Biochemist: The target is a potassium transporter peripheral membrane component from Bacteroidota, possibly just one domain: MAGTDAEVIEFTVPPDARITRGTLRSMDFPKDAIVGGGTREGVPFIATGDTIIKAGDKVVVFTLPTAYDRLTKLFT

The starting nanobody, numbered sequentially, is: QVQLQESGGGLVQAGGSLRLSCAASGSIRIIIQMGWYRQAPGKQRELLASIRLKGSTNYADSVKDRFTISRDNAKNTVYLQINSLKPEDTAVYYCNSWILTPGNKVDQYWGQGTQVTVSS

Structure prediction before any mutation:
């Protein structure tokens, strides 16, 4: 049975993922998740609405379990 | 850690059928998506079918009338039923999955592939 609490989840961004196609502000992000930041080539960053995620990034998302399916559509 | 193991490939006559299986094992919290790809010699790997956590499926146009993906969550296993096989379906078939692990990481995993050979 999946947990019900908010969690911090890290995604590794593959080539051509939908999330890379524009700024975070331009994405139809689920309301029960938010991108906090990540690392790019070992260098940490804090995300803003103007951030553009790139392939290879490790992206940290604060999320409820109910958003997992929608999040993976953006990150795959 | 996480392993995907395909089975069910082999040699089959044109017009025949096979059922491919892919079992996921290891440190798994949630299997978010499982799918099947194939790669024929000299060609690029192509997506055939996928099935997501909530059961929705997607199929490549080239196979949607002949192939069926299904999922047994209790066994962490995905199946691909491949019917009315043609020589052009000859390829290595790969299982793929997006998996949330106990370390709260979501990554993509691949199996090593199973050969399907269709003779005329």

Structural biologist: Every structure and every verdict on binding here comes from prediction rather than measurement.

Biochemist: The first design changes the binder with I30V and L53K. I30, in CDR1, rests on the target's Y68, and L53, in CDR2, grazes the target's D69. What happens?

Structural biologist: The predicted effect is negative. Neither new residue holds a contact, and the binder's R52 leaves the target's K73. Valine may be too short to reach Y68, but either change could be responsible.

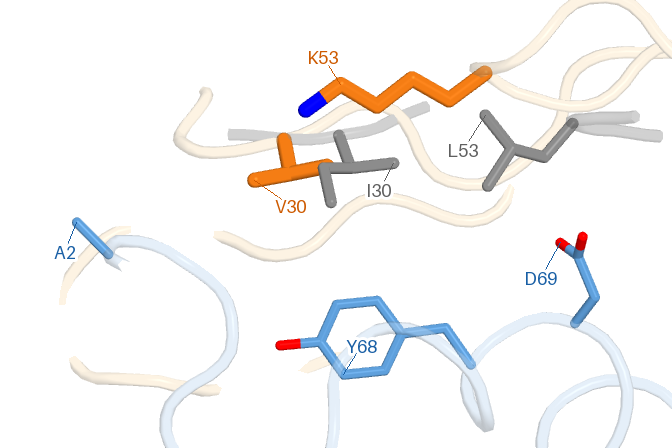
I30V and L53K near the target's A2, Y68 and D69, with old side chains gray, new ones orange and target residues blue. These views use one predicted model apiece and draw its polar contacts as dashes; a bond that most other predictions lack is treated as absent in the text.

Biochemist: What about N104L in CDR3? The asparagine hydrogen-bonds to the backbone of the target's V8, and its main chain pairs with the target's E10.

Structural biologist: That has a large negative predicted effect, and no reliable pose emerges. Leucine has no side-chain amide to offer the target's strand, which probably matters.

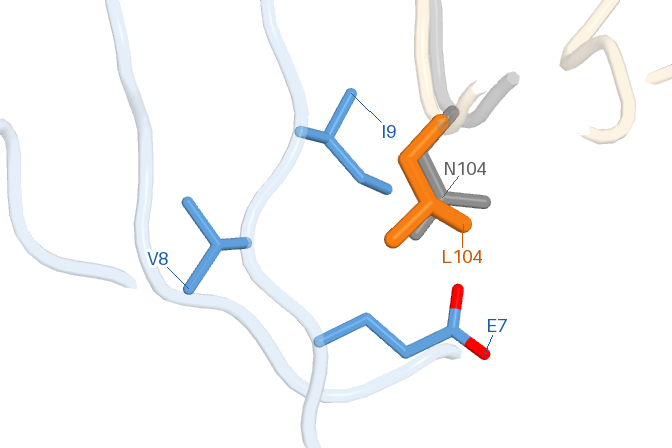
N104L beside the target's E7, V8 and I9.

Biochemist: Q33Y replaces a CDR1 glutamine that has no lasting contact with the target.

Structural biologist: The predicted effect is neutral. Tyrosine finds no lasting partner either, and the starting design remains the incumbent.

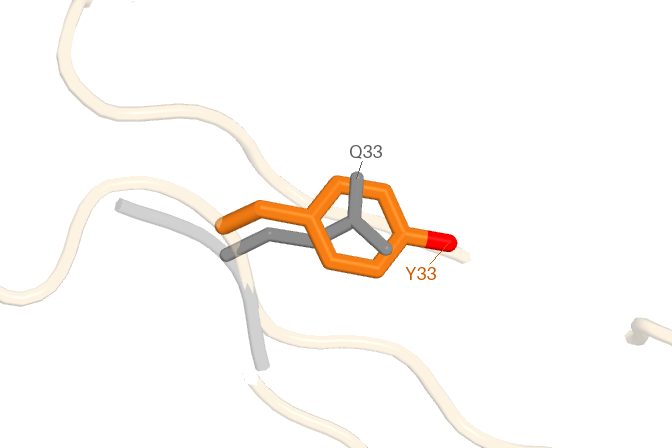
Q33Y, with no target residue close enough to draw.

Biochemist: And W98L? This CDR3 tryptophan lies against the target's P14 and T76.

Structural biologist: Essentially no change is predicted, so tryptophan stays. Leucine touches the target's T72 instead, perhaps an even trade.

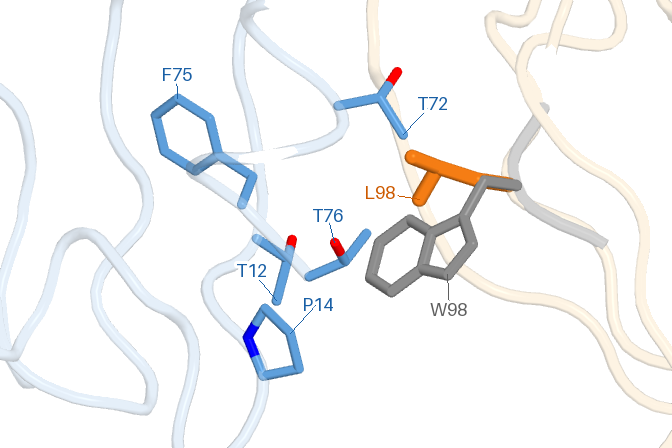
W98L among the target's T12, P14, T72, F75 and T76.

Biochemist: V106T alters a CDR3 valine that contacts the target's I9 and F11 and pairs with the backbone of E10.

Structural biologist: Here the predicted effect is negative. Threonine keeps those contacts and adds a backbone bond to the target's T12. Other hydrogen bonds appear, but the binder's I30 loses Y68 and W98 loses P14. A hydroxyl probably suits the greasy I9 and F11 less than a methyl does.

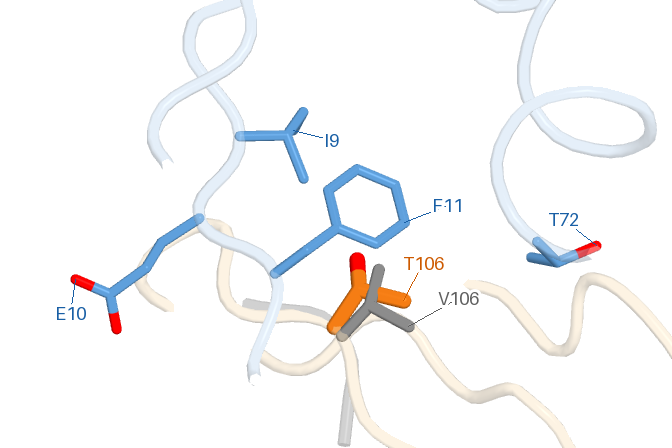
V106T with the target's I9, E10, F11 and T72.

Biochemist: Suppose I32L and Q33Y come together in CDR1. I32 sits on the target's T72, while Q33 has no regular partner.

Structural biologist: The predicted effect is positive, making this the incumbent. L32 reaches both Y68 and T72 on the target's helix, Y33 brushes T72, and the binder's K54 settles against D69. Since Q33Y alone was neutral, leucine's different branching likely helps, though the two may cooperate.

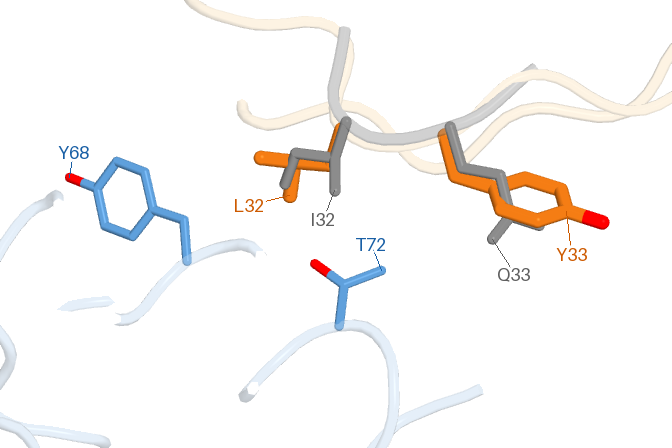
I32L and Q33Y beside the target's Y68 and T72.

Biochemist: Then K54G removes that CDR2 side chain lying against the target's D69.

Structural biologist: Its predicted effect is negative. Glycine keeps no stable contact. Losing the packing, losing a positive charge near an aspartate, or loosening the loop could each contribute.

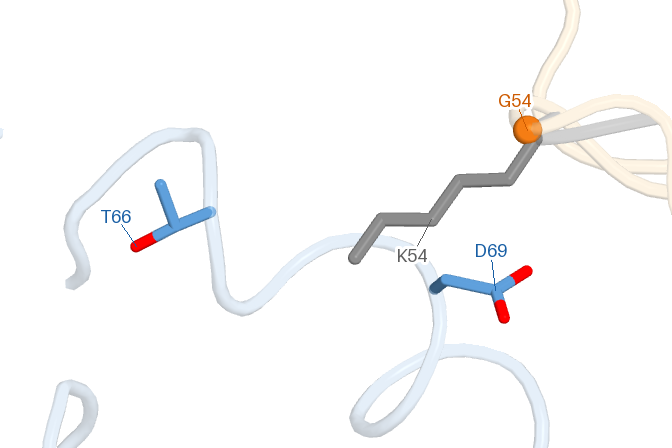
K54G near the target's T66 and D69.

Biochemist: How does L32D fare, given that the leucine covers the target's Y68 and T72?

Structural biologist: The predicted effect is strongly negative. Aspartate hydrogen-bonds to T72, but gives up Y68 and lies against the target's D69. One hydrogen bond is unlikely to repay lost hydrophobic contact and two neighboring negative charges.

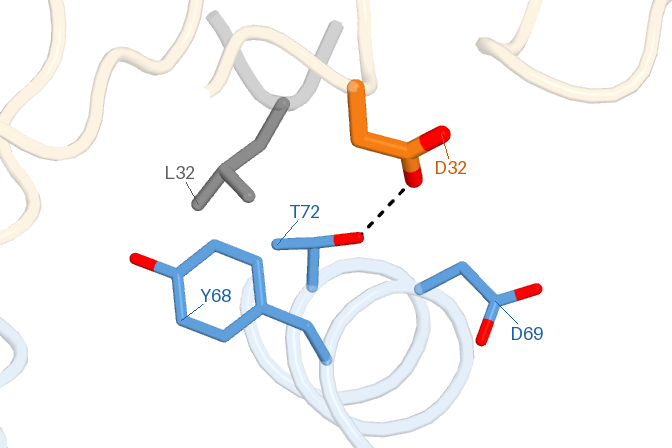
L32D with the target's Y68, D69 and T72.

Biochemist: D107L replaces a CDR3 aspartate that hydrogen-bonds to the target's T12.

Structural biologist: It comes out neutral in the prediction and is not kept. Leucine makes no persistent contact, and the binder's V106 loses its backbone bond to T12. Those bonds appear dispensable.

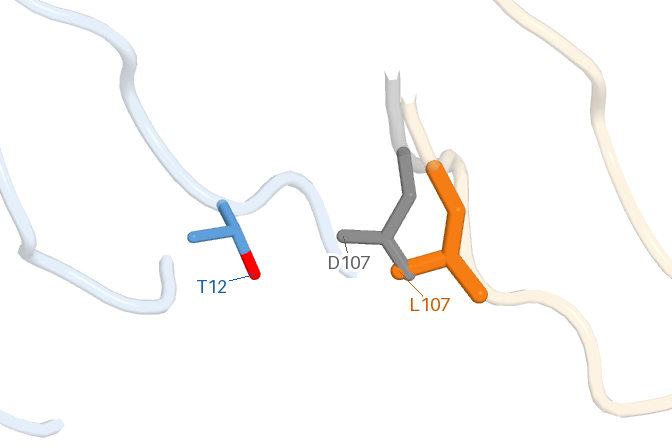
D107L beside the target's T12.

Biochemist: What if R29Q accompanies D107R? R29, in CDR1, forms a salt bridge with the target's E7, and D107 has that bond to T12.

Structural biologist: The pair has a large negative predicted effect, with no trustworthy pose. Because position 107 tolerated leucine, I suspect the lost salt bridge, but the incoming arginine could do its own harm.

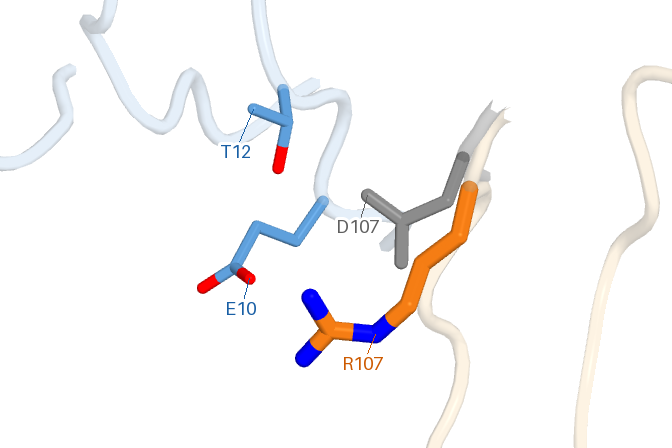
D107R near the target's E10 and T12.

Biochemist: Consider N104V. In the incumbent, this asparagine bonds to the target's backbone at V8 and E10 and leans on I9.

Structural biologist: The predicted effect is sharply negative. Valine keeps the E10 pairing but merely touches V8, and the binder also loses contacts from L100 to Y68 and V106 to T12, despite gains elsewhere. Together with leucine's result, this suggests the polar amide helps anchor CDR3.

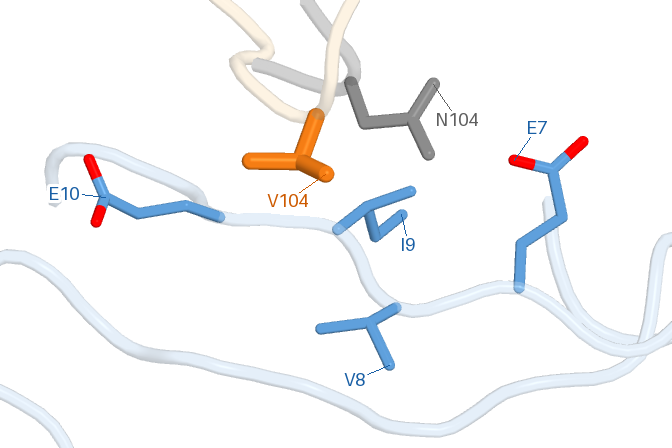
N104V along the target's E7, V8, I9 and E10.

Biochemist: I30F puts an aromatic ring where isoleucine meets the target's Y68.

Structural biologist: A negative effect is predicted. Phenylalanine still touches Y68, while at the target's D69 the binder's R52 takes over from K54. These contacts don't clearly explain the decline.

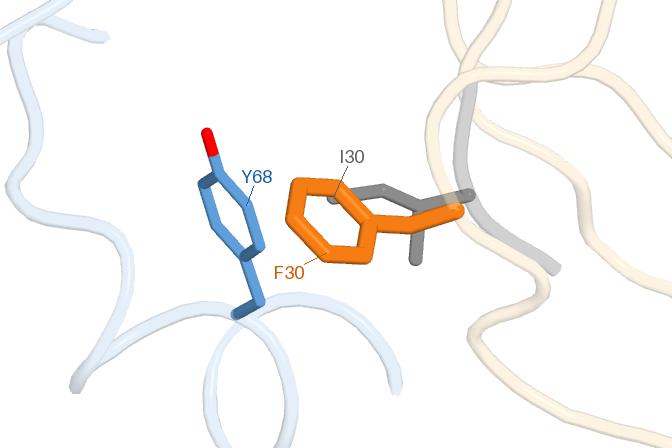
I30F against the target's Y68.

Biochemist: Now take R29Y with K105N. R29 pairs with the target's E7, and K105, in CDR3, lies along the target's E10.

Structural biologist: The predicted effect is heavily negative, and the pose is unresolved. Both changes remove a positive charge beside a glutamate, plausibly weakening attraction to that strand. I cannot separate their contributions.

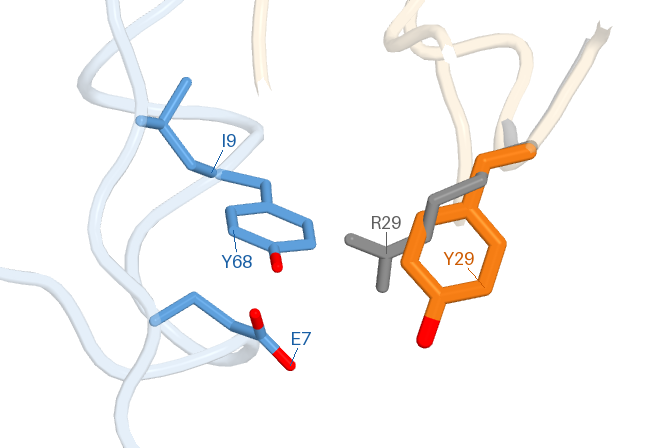
R29Y near the target's E7, I9 and Y68.

Biochemist: What does V106R do? The incumbent's valine touches the target's F11, and its backbone pairs with E10 and T12.

Structural biologist: It gives a large negative predicted effect and no dependable pose. A long, charged side chain is probably hard to accommodate on this hydrophobic patch.

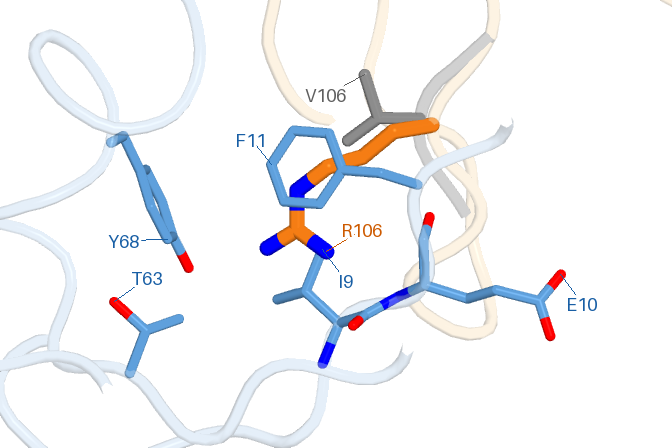
V106R laid onto the earlier design's pose, with the target's I9, E10, F11, T63 and Y68.

Biochemist: And V106Y, replacing the same valine beside the target's F11?

Structural biologist: The predicted effect is strongly negative too. Tyrosine preserves the backbone pairing and F11 contact, and even hydrogen-bonds to the target's T72, although the binder's K54 leaves D69. The contacts alone don't explain so large a drop. With threonine and arginine, it suggests a site suited to something small and nonpolar.

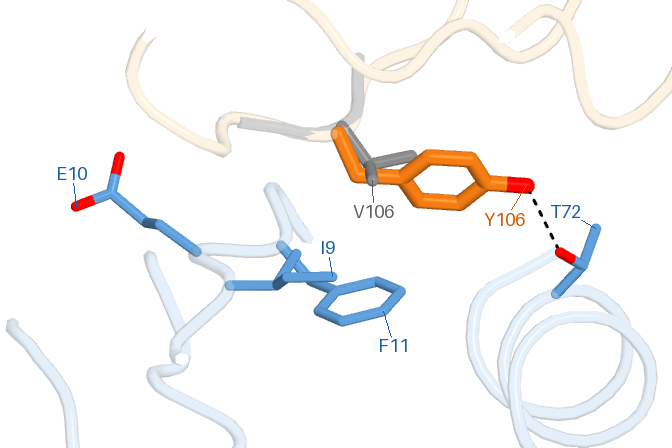
V106Y with the target's I9, E10, F11 and T72.

Biochemist: L100Y changes the CDR3 leucine that touches the target's I9 and Y68.

Structural biologist: For that, the predicted effect is large and negative. Tyrosine retains both partners and adds a hydrogen bond to the target's E7, while the binder's N104 loses I9. The ring may crowd the strand pairing, though the contacts leave the cause uncertain.

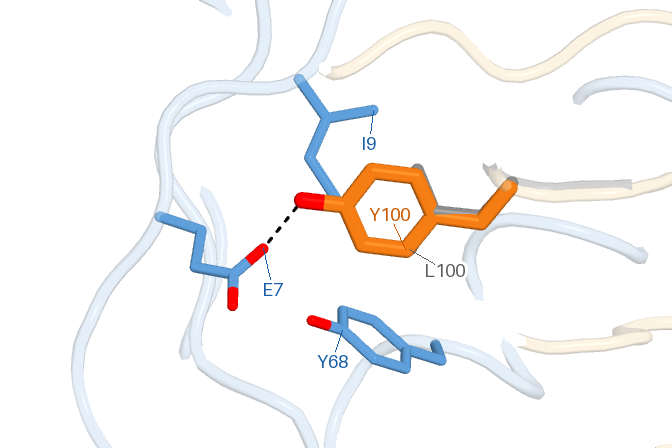
L100Y among the target's E7, I9 and Y68.

Biochemist: What about L32R, where leucine spans the target's Y68 and T72?

Structural biologist: The predicted effect is severely negative, without a credible pose. Both charges have now fared poorly here, so this part of the helix seems to want a hydrophobic partner.

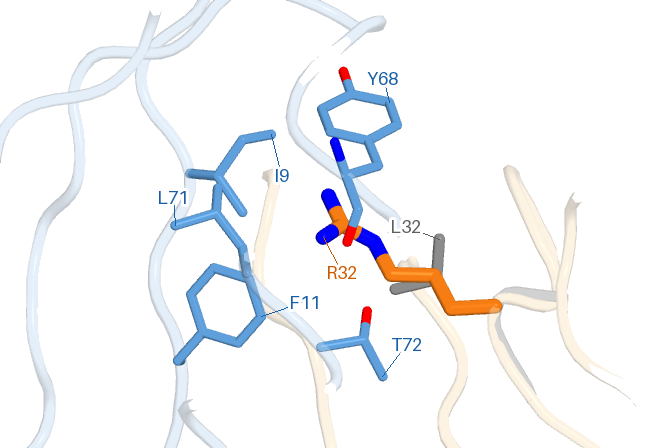
L32R laid onto the earlier design's pose, with the target's I9, F11, Y68, L71 and T72.

Biochemist: R52L is in CDR2. That arginine initially formed a salt bridge with the target's D69, but in the incumbent it only lies against K73.

Structural biologist: This has a positive predicted effect and becomes the incumbent. Leucine nestles against D69, T72 and K73. The binder's Y33 closes onto T72 and L53 makes a backbone hydrogen bond to D69, though L100 loses Y68. Removing a positive charge beside K73 probably lets the loop sit more snugly.

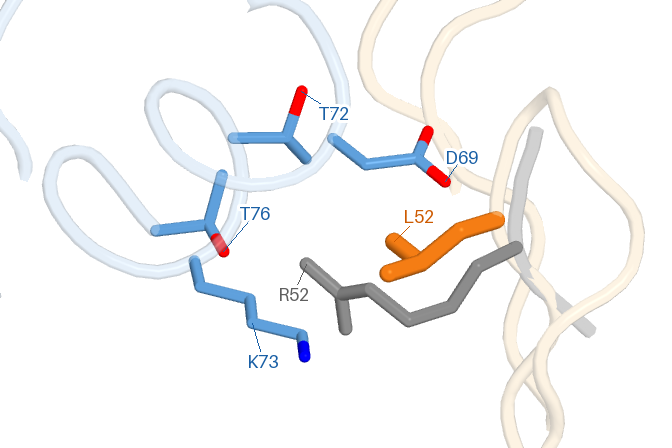
R52L against the target's D69, T72, K73 and T76.

Biochemist: What does W98L do in this background? The tryptophan still rests on the target's P14 and T76.

Structural biologist: This time the predicted effect is positive, and the change is kept. Leucine contacts the target's F75 and T76, while the binder's Y33 reaches T76 and Q108 meets P14. The smaller side chain may leave room for Y33, which was absent when W98L was neutral, though positions 32 and 52 also differ.

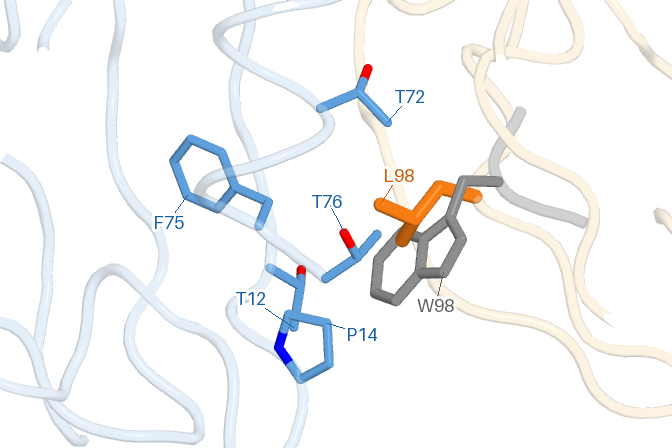
W98L with the target's T12, P14, T72, F75 and T76.

Biochemist: Which design is best overall?

Structural biologist: That last one, carrying I32L, Q33Y, R52L and W98L. It is predicted to be much better than the start, with a confidently modelled interface.

Its sequence is: QVQLQESGGGLVQAGGSLRLSCAASGSIRIILYMGWYRQAPGKQRELLASILLKGSTNYADSVKDRFTISRDNAKNTVYLQINSLKPEDTAVYYCNSLILTPGNKVDQYWGQGTQVTVSS

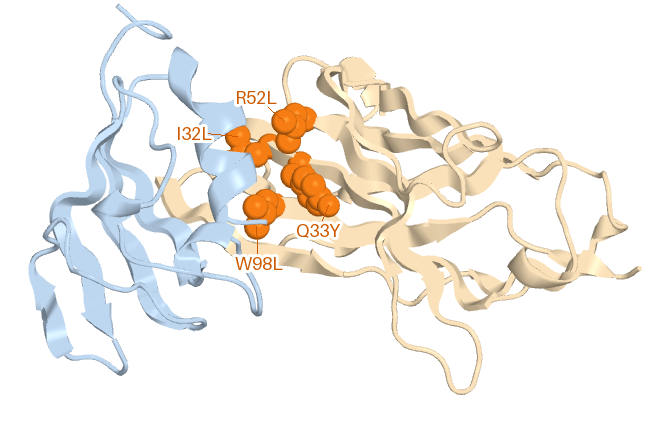
The final complex, with the target pale blue, the binder pale orange and side chains that differ from the start as orange spheres.

Biochemist: So what does this target want from a binder?

Structural biologist: The predictions favor gripping both a strand and a helix. Along the target's strand from E7 to T12, they favor CDR3 backbone pairing, asparagine at binder position 104, a small nonpolar valine at 106 against F11, and leucine at 100 against I9. The binder's R29 and K105 complement E7 and E10, although neither was changed alone. Position 107 seems less important.

Across the target's surface from Y68 to T76, they favor medium-sized aliphatic side chains at binder positions 30, 32, 52 and 98, with Y33 alongside and K54 at D69. They disfavor charge at 32, hydrophobic replacements at 104, polar or bulky residues at 106, aromatic rings at 30 and 100, glycine at 54, and arginine at 52 beside the target's K73. An extra hydrogen bond is not expected to rescue a side chain of unsuitable size or polarity.